User: The target is the bacterial phosphocarrier protein HPr: MPSRQVAVAHDHGLHARPAALFVNLAKQFASSIELRKGEKSADGKSILGVMALAVKQHEEIEVIANGPDEQEALERLTELLMSKAD

The starting antibody Fv, with VH and VL each numbered sequentially, is: VH: EVQLVQSGAEVKKPGASVKVSCKASGYTSTFNIFHWVRQAPGQGLEWIGGIFFDFGVTFYRRKFQGRVTMTADTSTSTVYMELSSLRSEDTAVYYCARTGFIRVSDDLYWGQGTLVTVSS VL: DVQVTQSPSSLSASVGDRVTITCRSSQSLLGSNGKNYLSWYLHKPGKAPQLLIYEASNRASGVPDRFSGSGSGTDFTLTISSLQPEDFATYYCQQYMNFRWTFGQGTKVEIK

Predicted starting complex, target first:
């Protein structure tokens, strides 16, 4: 199960707009997506789960992908998290 | 088939602002990214920034940060690029382009270009 | 910011010539997914840019097979195996990693 540790670059972390963008991109992949912040985890395809992690700007989280498109999912999703929105 | 139709040519004075529109028509997939690119006379192509259409999330080239604003109106399938504090070197043809989120080649479309002239 | 640099800036060639244009990136464009985030475009005055190659080596739909792309990481090449009259244009490499774009300065291919 490939994973990557990334720092979230979005100005207010994974708030409503970037969280919605992340979740909807994650849903386009067949792979399961998990986000971990310390002891907490969430389904990356669940808007409520992702927002409940309360990820702030520059906080590190682990993205875990498992499935037939896991490498593409991991690449695109972490790329999105590390890109600073304006 | 998707078409991108941009607003018409503009003539502006230094210090003014310009707002160029780009209207998408035809069948479109979800999760589209619109980019703005310009070409000044005698120069190459220069990326300005982009916007995730359905989410309003923007990414600007550092050079334009603070002078550019990109917005989207999902009800009219239109994106806008506003450039403020215009200078003579902002004279260029401005293009919008649309890509898919994952498969760039399948969803790449370009607008016809909009000439913006900045002169005294 | 990722920078890309093309060589040469211009060239003169005849119909039938083999043309090679290079592009070098300041950072690797090879993603963890094994794909290179590098495209090649053709641009003629008065027209929108036309995609030729994406992912360094894949021809876009409708692009003739005389156009080929190669390279990985930081060094990339566009080759036109036998130049045709419609190929006299300016060519750009473009990186698109991290949802940001950078174009090279362009290579103008002129008729000799």
């Amino acid at each position: 199960m490939p994973s990557r540790q990334v720092a979230v670059a979005h100005d207010h972390g994974l708030h409503a707009r970037p969280a919605a963008l992340f979740v909807n991109l994650a849903k386009q992949f067949a792979s399961s997506i998990e986000l971990r912040k310390g002891e907490k985890s969430a389904d990356g395809k669940s808007i409520l789960g992702v927002m409940a992690l309360a990820v702030k700007q520059h906080e590190e989280i682990e993205v875990i992908a498992n499935g037939p498109d896991e490498q593409e999912a991991l690449e695109r999703l972490t790329e999105l998290l590390m890109s600073k929105a304006d | 088939e998707v078409q991108l139709v941009q607003s018409g040519a503009e003539v502006k004075k230094p210090g003014a602002s310009v707002k160029v529109s780009c209207k998408a028509s035809g069948y479109t997939s979800t999760f589209n990214i619109f980019h703005w690119v310009r070409q000044a006379p005698g120069q190459g192509l220069e990326w300005i920034g982009g916007i995730f259409f359905d989410f309003g999330v923007t990414f600007y080239r550092r050079k334009f940060q603070g002078r550019v604003t990109m917005t989207a109106d999902t009800s009219t399938s239109t994106v806008y690029m506003e450039l403020s504090s215009l200078r003579s070197e902002d004279t260029a043809v401005y293009y919008c382009a649309r890509t898919g989120f994952i498969r760039v080649s399948d969803d790449l479309y370009w607008g016809q270009g909009t000439l913006v002239t900045v002169s005294s | 910011d990722v920078q890309v640099t093309q060589s040469p800036s211009s060239l003169s060639a005849s119909v039938g010539d083999r043309v090679t244009i290079t592009c070098r990136s300041s950072q690797s464009l090879l993603g963890s997914n094994g794909k290179n985030y590098l495209s090649w475009y053709l641009h003629k005055p008065g027209k929108a840019p036309q995609l030729l190659i994406y992912e360094a080596s894949n021809r876009a739909s409708g692009v003739p097979d005389r156009f080929s792309g190669s390279g990985s990481g930081t060094d990339f090449t566009l080759t036109i195996s036998s130049l045709q009259p419609e190929d006299f244009a300016t060519y750009y490499c473009q990186q698109y990693m991290n949802f940001r774009w950078t174009f090279g300065q362009g290579t103008k291919v002129e008729i000799k």

All structures and changes in binding here are computed predictions, not laboratory measurements.

The first trial is VL S32I. What does it do?

Reply: VL S32, in CDR-L1, hydrogen bonds to HPr's E75 through both side chain and backbone. The variant is a better predicted binder and becomes the parent, the design on which further swaps are made. Isoleucine keeps the backbone bond and rests against HPr's L74 and E75, so added nonpolar contact probably outweighs the lost hydroxyl.

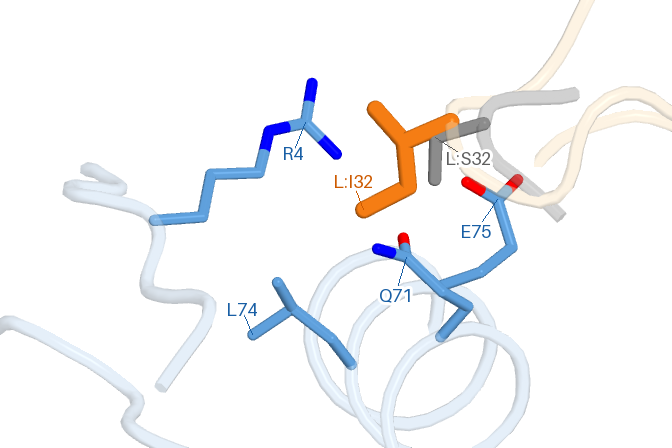
VL S32I is shown with the old side chain gray, the new one orange, and HPr's R4, Q71, L74 and E75 blue. In every panel, a dashed line is a polar contact in that particular model; the description keeps to bonds found in a majority of the models.

User: What about VH F101G, in CDR-H3?

Reply: VH F101 lies against HPr's helical L21 and L25, and its backbone bonds to HPr's R76. With glycine, the design is a far poorer predicted binder, and no reliable pose emerges. Removing the ring likely leaves those leucines uncovered and loosens the loop.

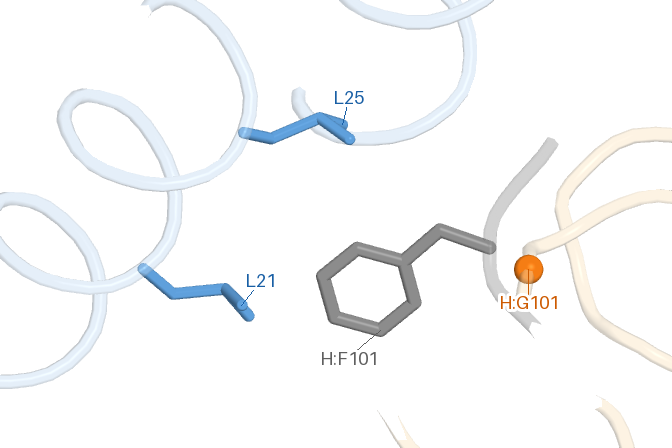
VH F101G is overlaid on the parent's pose beside HPr's L21 and L25.

User: How does VH F52V + VL R100I fare?

Reply: VH F52, in CDR-H2, touches HPr's L21 and L80, while VL R100, in CDR-L3, hydrogen bonds to the backbone of HPr's S83. The pair underperforms severely in silico. The complex is too uncertain to read contacts from, and losing either the ring or the polar bond could be responsible.

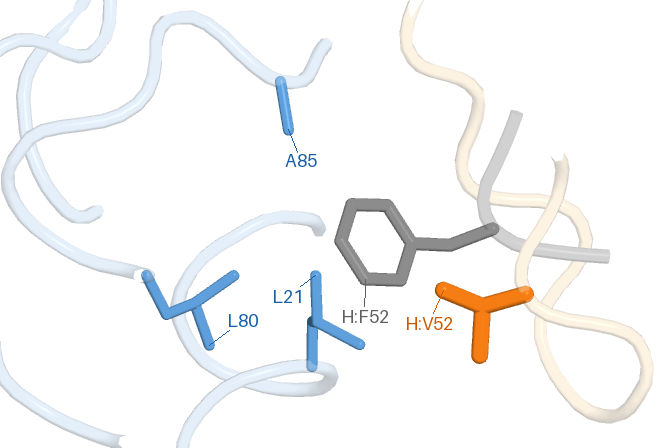
VH F52V appears with HPr's L21, L80 and A85.

User: And VL Y37N + VL F99W?

Reply: In CDR-L1, VL Y37 hydrogen bonds to HPr's E75 and leans on E79. In CDR-L3, VL F99 meets HPr's R76, E79 and L80. This variant is a poorer predicted binder than the parent. Asparagine only grazes HPr's E75 and R76, and tryptophan trades HPr's L80 for L25. The former may be too short or the latter too bulky, but the trial cannot separate them.

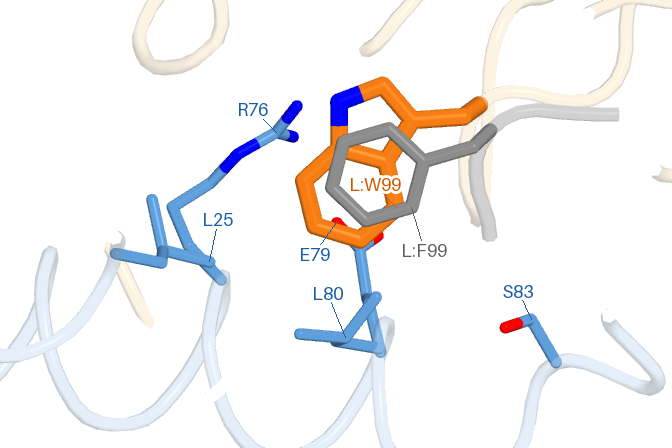
VL F99W is drawn among HPr's L25, R76, E79, L80 and S83.

User: What happens with VH F101R + VL F99Y?

Reply: VH F101 covers HPr's L21 and L25, and VL F99 sits against HPr's R76, E79 and L80. Replacing both gives a much poorer predicted binder, without a dependable pose. Each swap brings a polar group toward leucines, where burying it is plausibly costly, though their separate effects are unknown.

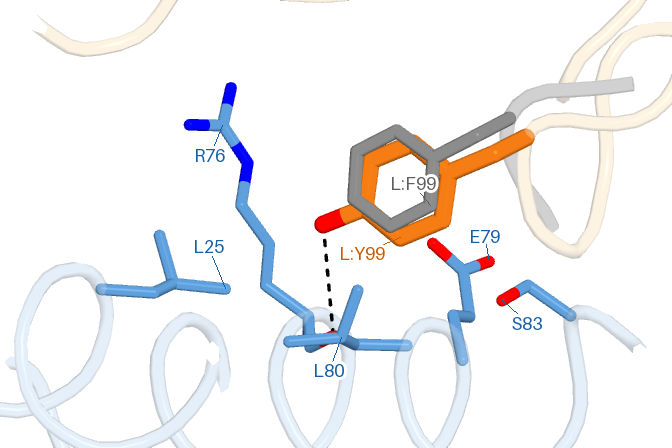
VL F99Y is shown near HPr's L25, R76, E79, L80 and S83.

User: What does VL N98P do in CDR-L3?

Reply: VL N98 touches HPr's E79 and bonds to it through the backbone. The swap underperforms in silico. Proline still touches that glutamate, but the hydrogen bond disappears, probably because proline has no backbone NH to donate.

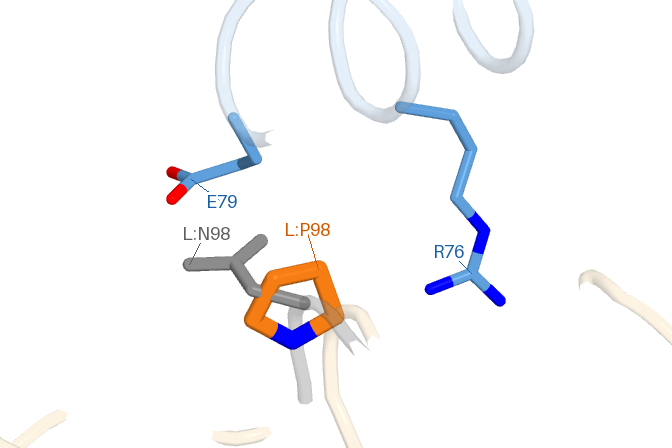
VL N98P appears with HPr's R76 and E79, the parent overlaid on the variant's pose.

User: How about VH V57A + VL L29V?

Reply: VH V57, in CDR-H2, contacts HPr's R17, L21, A85 and D86, whereas VL L29, in CDR-L1, has no consistent contact with HPr. Together the swaps outperform the parent in silico, and both are carried forward. Alanine keeps the same partners, VL V29 stays off the target, and VH F52 now reaches HPr's A85. Meanwhile VH F101 loses HPr's L21, and VL Y37 loses its bond to HPr's E75. Smaller side chains may let the loops settle differently, but the contacts do not clearly explain the gain or assign it to either swap.

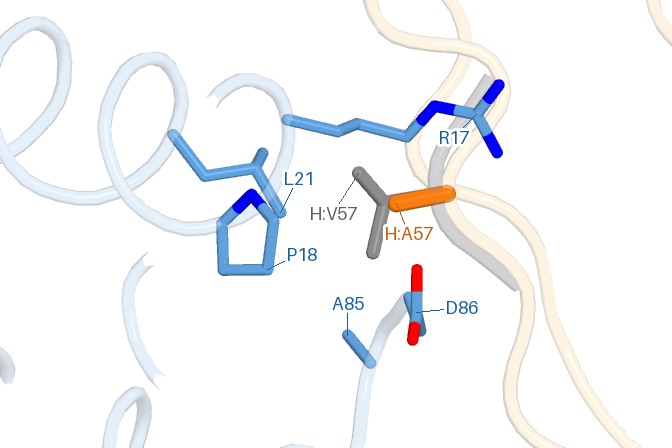
VH V57A is drawn with HPr's R17, P18, L21, A85 and D86.

User: What comes of VH F31H, in CDR-H1?

Reply: VH F31 rests on HPr's N24 and Q28. The histidine variant is a far poorer predicted binder. It gains a hydrogen bond to HPr's Q28 but leaves N24, and contacts with HPr's M82, S83 and A85 are lost elsewhere. Even against polar residues, a broad nonpolar ring seems worth more here than a hydrogen bond.

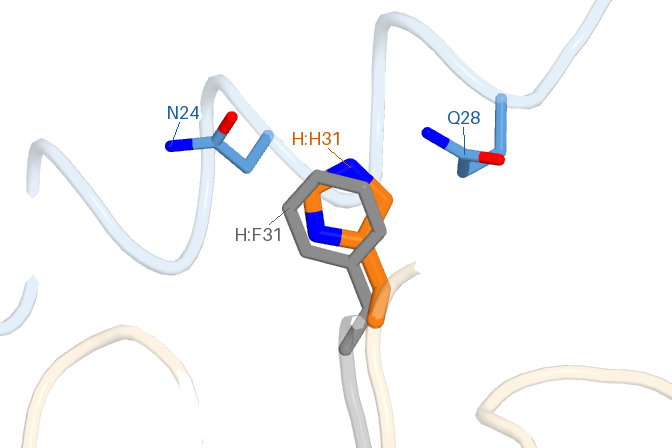
VH F31H is shown beside HPr's N24 and Q28.

User: And VH G100V, in CDR-H3?

Reply: VH G100 makes no lasting contact with HPr. Valine there underperforms by a wide margin in silico, and the binder cannot be placed with confidence. Contacts offer no explanation. Glycine may allow a backbone shape or tight fit that positions the neighboring VH F101.

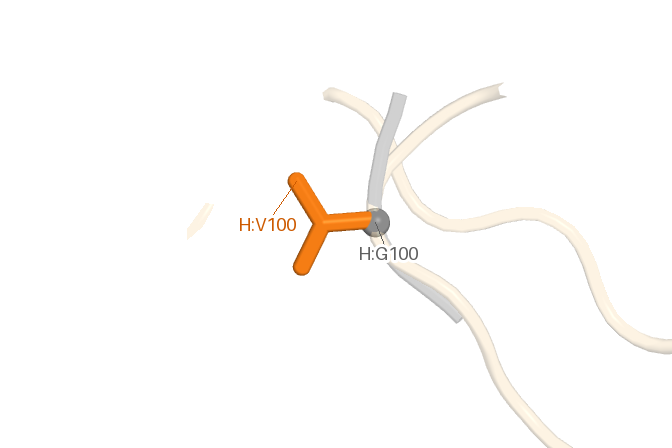
VH G100V is overlaid on the parent's pose, with no HPr residue close enough to draw.

User: What is the effect of VH F55L + VL G31S?

Reply: VH F55, in CDR-H2, lies over HPr's A20, L21 and N24, with a backbone bond to R17. VL G31, in CDR-L1, just brushes HPr's E75. The result is a poorer predicted binder. Leucine shifts to HPr's L21, N24 and L25. Serine bonds to HPr's E75, but VL I32 and VL N33 lose their bonds to HPr's E75 and E72, respectively. The cost could come from the missing ring or from a disturbed CDR-L1.

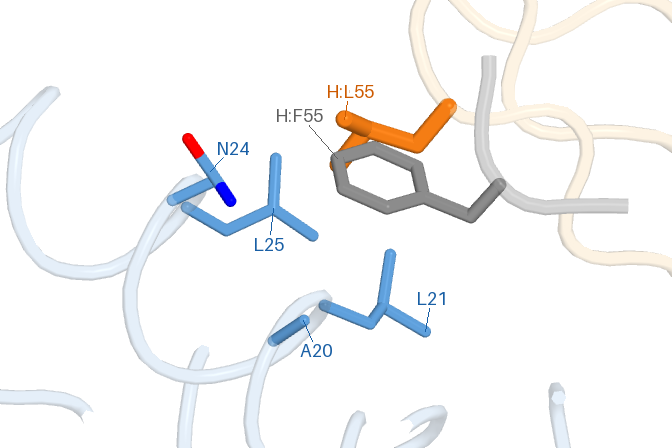
VH F55L appears with HPr's A20, L21, N24 and L25.

User: How does VH F101E + VL Y37H compare?

Reply: In this parent, VH F101 touches HPr's L25 and makes a backbone bond to R76, while VL Y37 lies along HPr's E75 and E79. The combination underperforms heavily in silico and yields no trustworthy pose. A charge beside the target's leucine is a likely problem, although the histidine may contribute too.

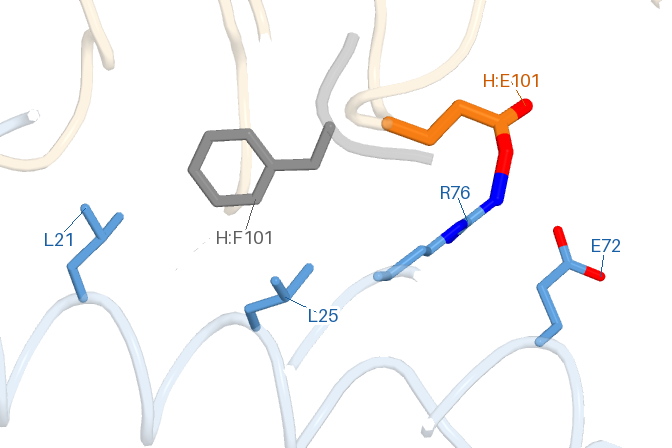
VH F101E is drawn near HPr's L21, L25, E72 and R76.

User: What about VH F101I on its own?

Reply: Again, the phenylalanine's partners are HPr's L25 and R76. Isoleucine makes a poorer predicted binder. It keeps both contacts, but farther away VH T58 loses its backbone pairing with HPr's D86, and VH A57 leaves HPr's A85. A branched hydrophobic side chain apparently preserves the pose, which glycine does not, yet seats the binder less well than the ring.

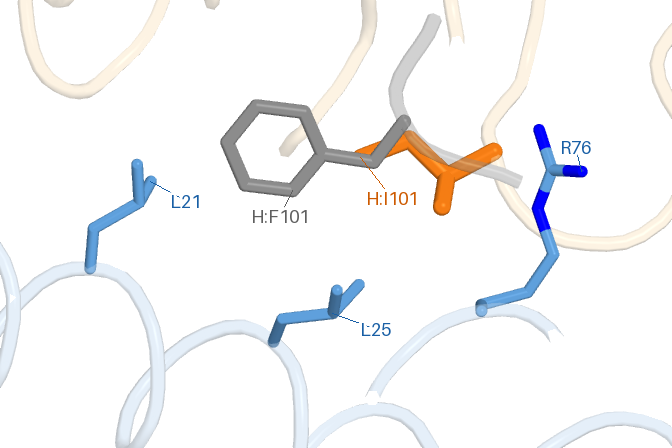
VH F101I is shown with HPr's L21, L25 and R76.

User: What does VH D54F do, in CDR-H2?

Reply: VH D54 has no persistent contact with HPr. This variant is a better predicted binder and becomes the parent. The phenylalanine has no stable partner on the target either, but VH F101 regains HPr's L21, VH I102 forms a backbone bond to HPr's R76, and VL Y37 bonds to HPr's E79. The effect looks indirect, perhaps through loop shape or the removal of a negative charge near an acidic target surface.

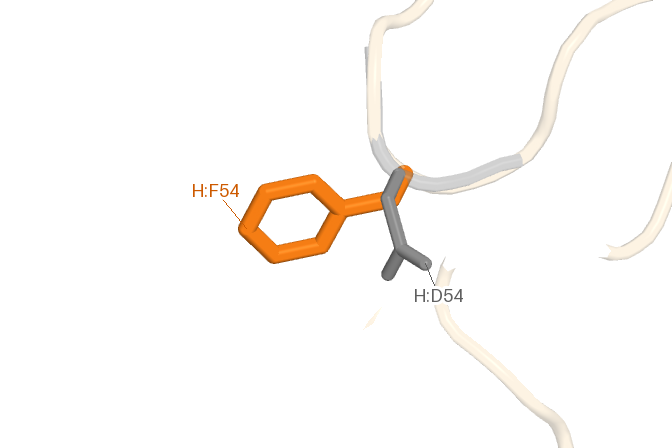
VH D54F is shown with no HPr residue near enough to draw.

User: And VL I32R + VL N98R?

Reply: VL I32 touches HPr's R4 and L74, and VL N98 touches HPr's E79 and M82. Their backbones bond to HPr's E75 and E79, respectively. With both arginines, the design is a far poorer predicted binder. The backbone bonds survive, but VL R32 leaves HPr's L74 and sits close to HPr's R4. Repulsion between like charges is a plausible cause, though neither swap is tested alone.

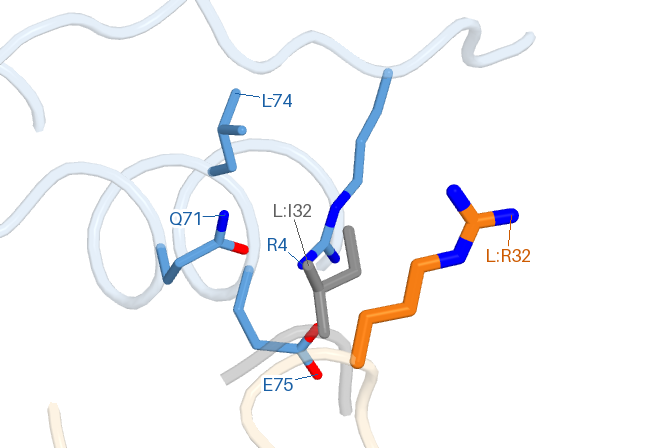
VL I32R appears beside HPr's R4, Q71, L74 and E75.

User: How does VH F59H + VL N33P turn out?

Reply: VH F59, in CDR-H2, rests on HPr's A85. VL N33, in CDR-L1, touches HPr's Q71 and E75 and hydrogen bonds to E72. The pair underperforms the parent in silico. Both new residues merely skim the target, and the bond to HPr's E72 is gone, so looser contact at either site could account for it.

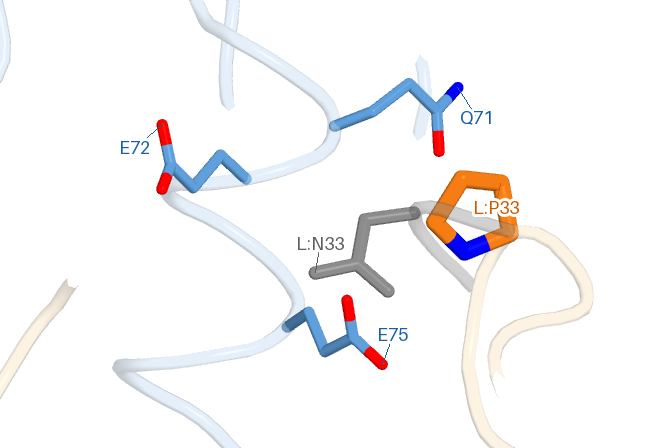
VL N33P is drawn with HPr's Q71, E72 and E75.

User: Which design is best overall, and what does this target want from a binder?

Reply: The best carries VH D54F + VH V57A + VL L29V + VL S32I. It is a far better predicted binder than the start, with a confidently modelled interface.

Its sequence is: VH: EVQLVQSGAEVKKPGASVKVSCKASGYTSTFNIFHWVRQAPGQGLEWIGGIFFFFGATFYRRKFQGRVTMTADTSTSTVYMELSSLRSEDTAVYYCARTGFIRVSDDLYWGQGTLVTVSS VL: DVQVTQSPSSLSASVGDRVTITCRSSQSVLGINGKNYLSWYLHKPGKAPQLLIYEASNRASGVPDRFSGSGSGTDFTLTISSLQPEDFATYYCQQYMNFRWTFGQGTKVEIK

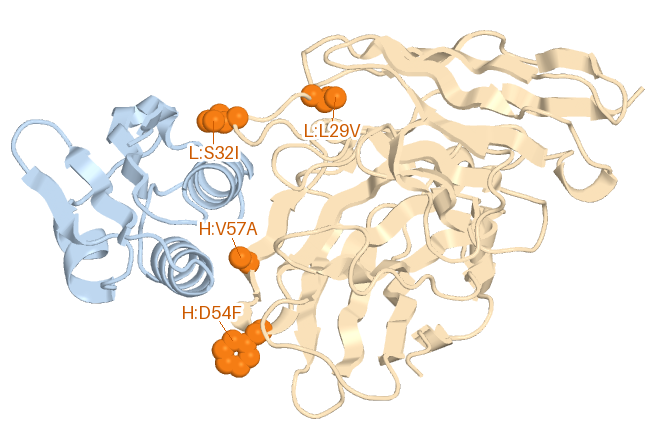
The whole final complex shows HPr in pale blue and the binder in pale orange, with side chains that differ from the start as orange spheres.

The predictions favor aromatic cover for HPr's helical patch of L21, L25 and L80, supplied by VH F52, VH F55, VH F101 and VL F99, with VH F31 over HPr's N24 and Q28. The case for phenylalanine is clearest at VH 31 and VH 101, where single swaps test it.

Along HPr's acidic E72, E75 and E79, the favored design offers hydrogen bonds from VL N33, VL Y37 and the backbones of VL I32 and VL N98, plus a salt bridge from VL K35. Isoleucine suits VL 32, beside HPr's L74. HPr's C-terminal end is held by VH A57, the VH T58 backbone, VH F59 and VL R100. Away from direct contact, the predictions prefer glycine at VH 100 and phenylalanine over aspartate at VH 54.

They disfavor shrinking the contacting rings or making them polar, adding bulk at VH 100, and placing proline where the backbone donates a hydrogen bond. Less certainly, since the evidence comes from paired swaps, they also disfavor a charge at VH 101 or a positive side chain next to HPr's R4.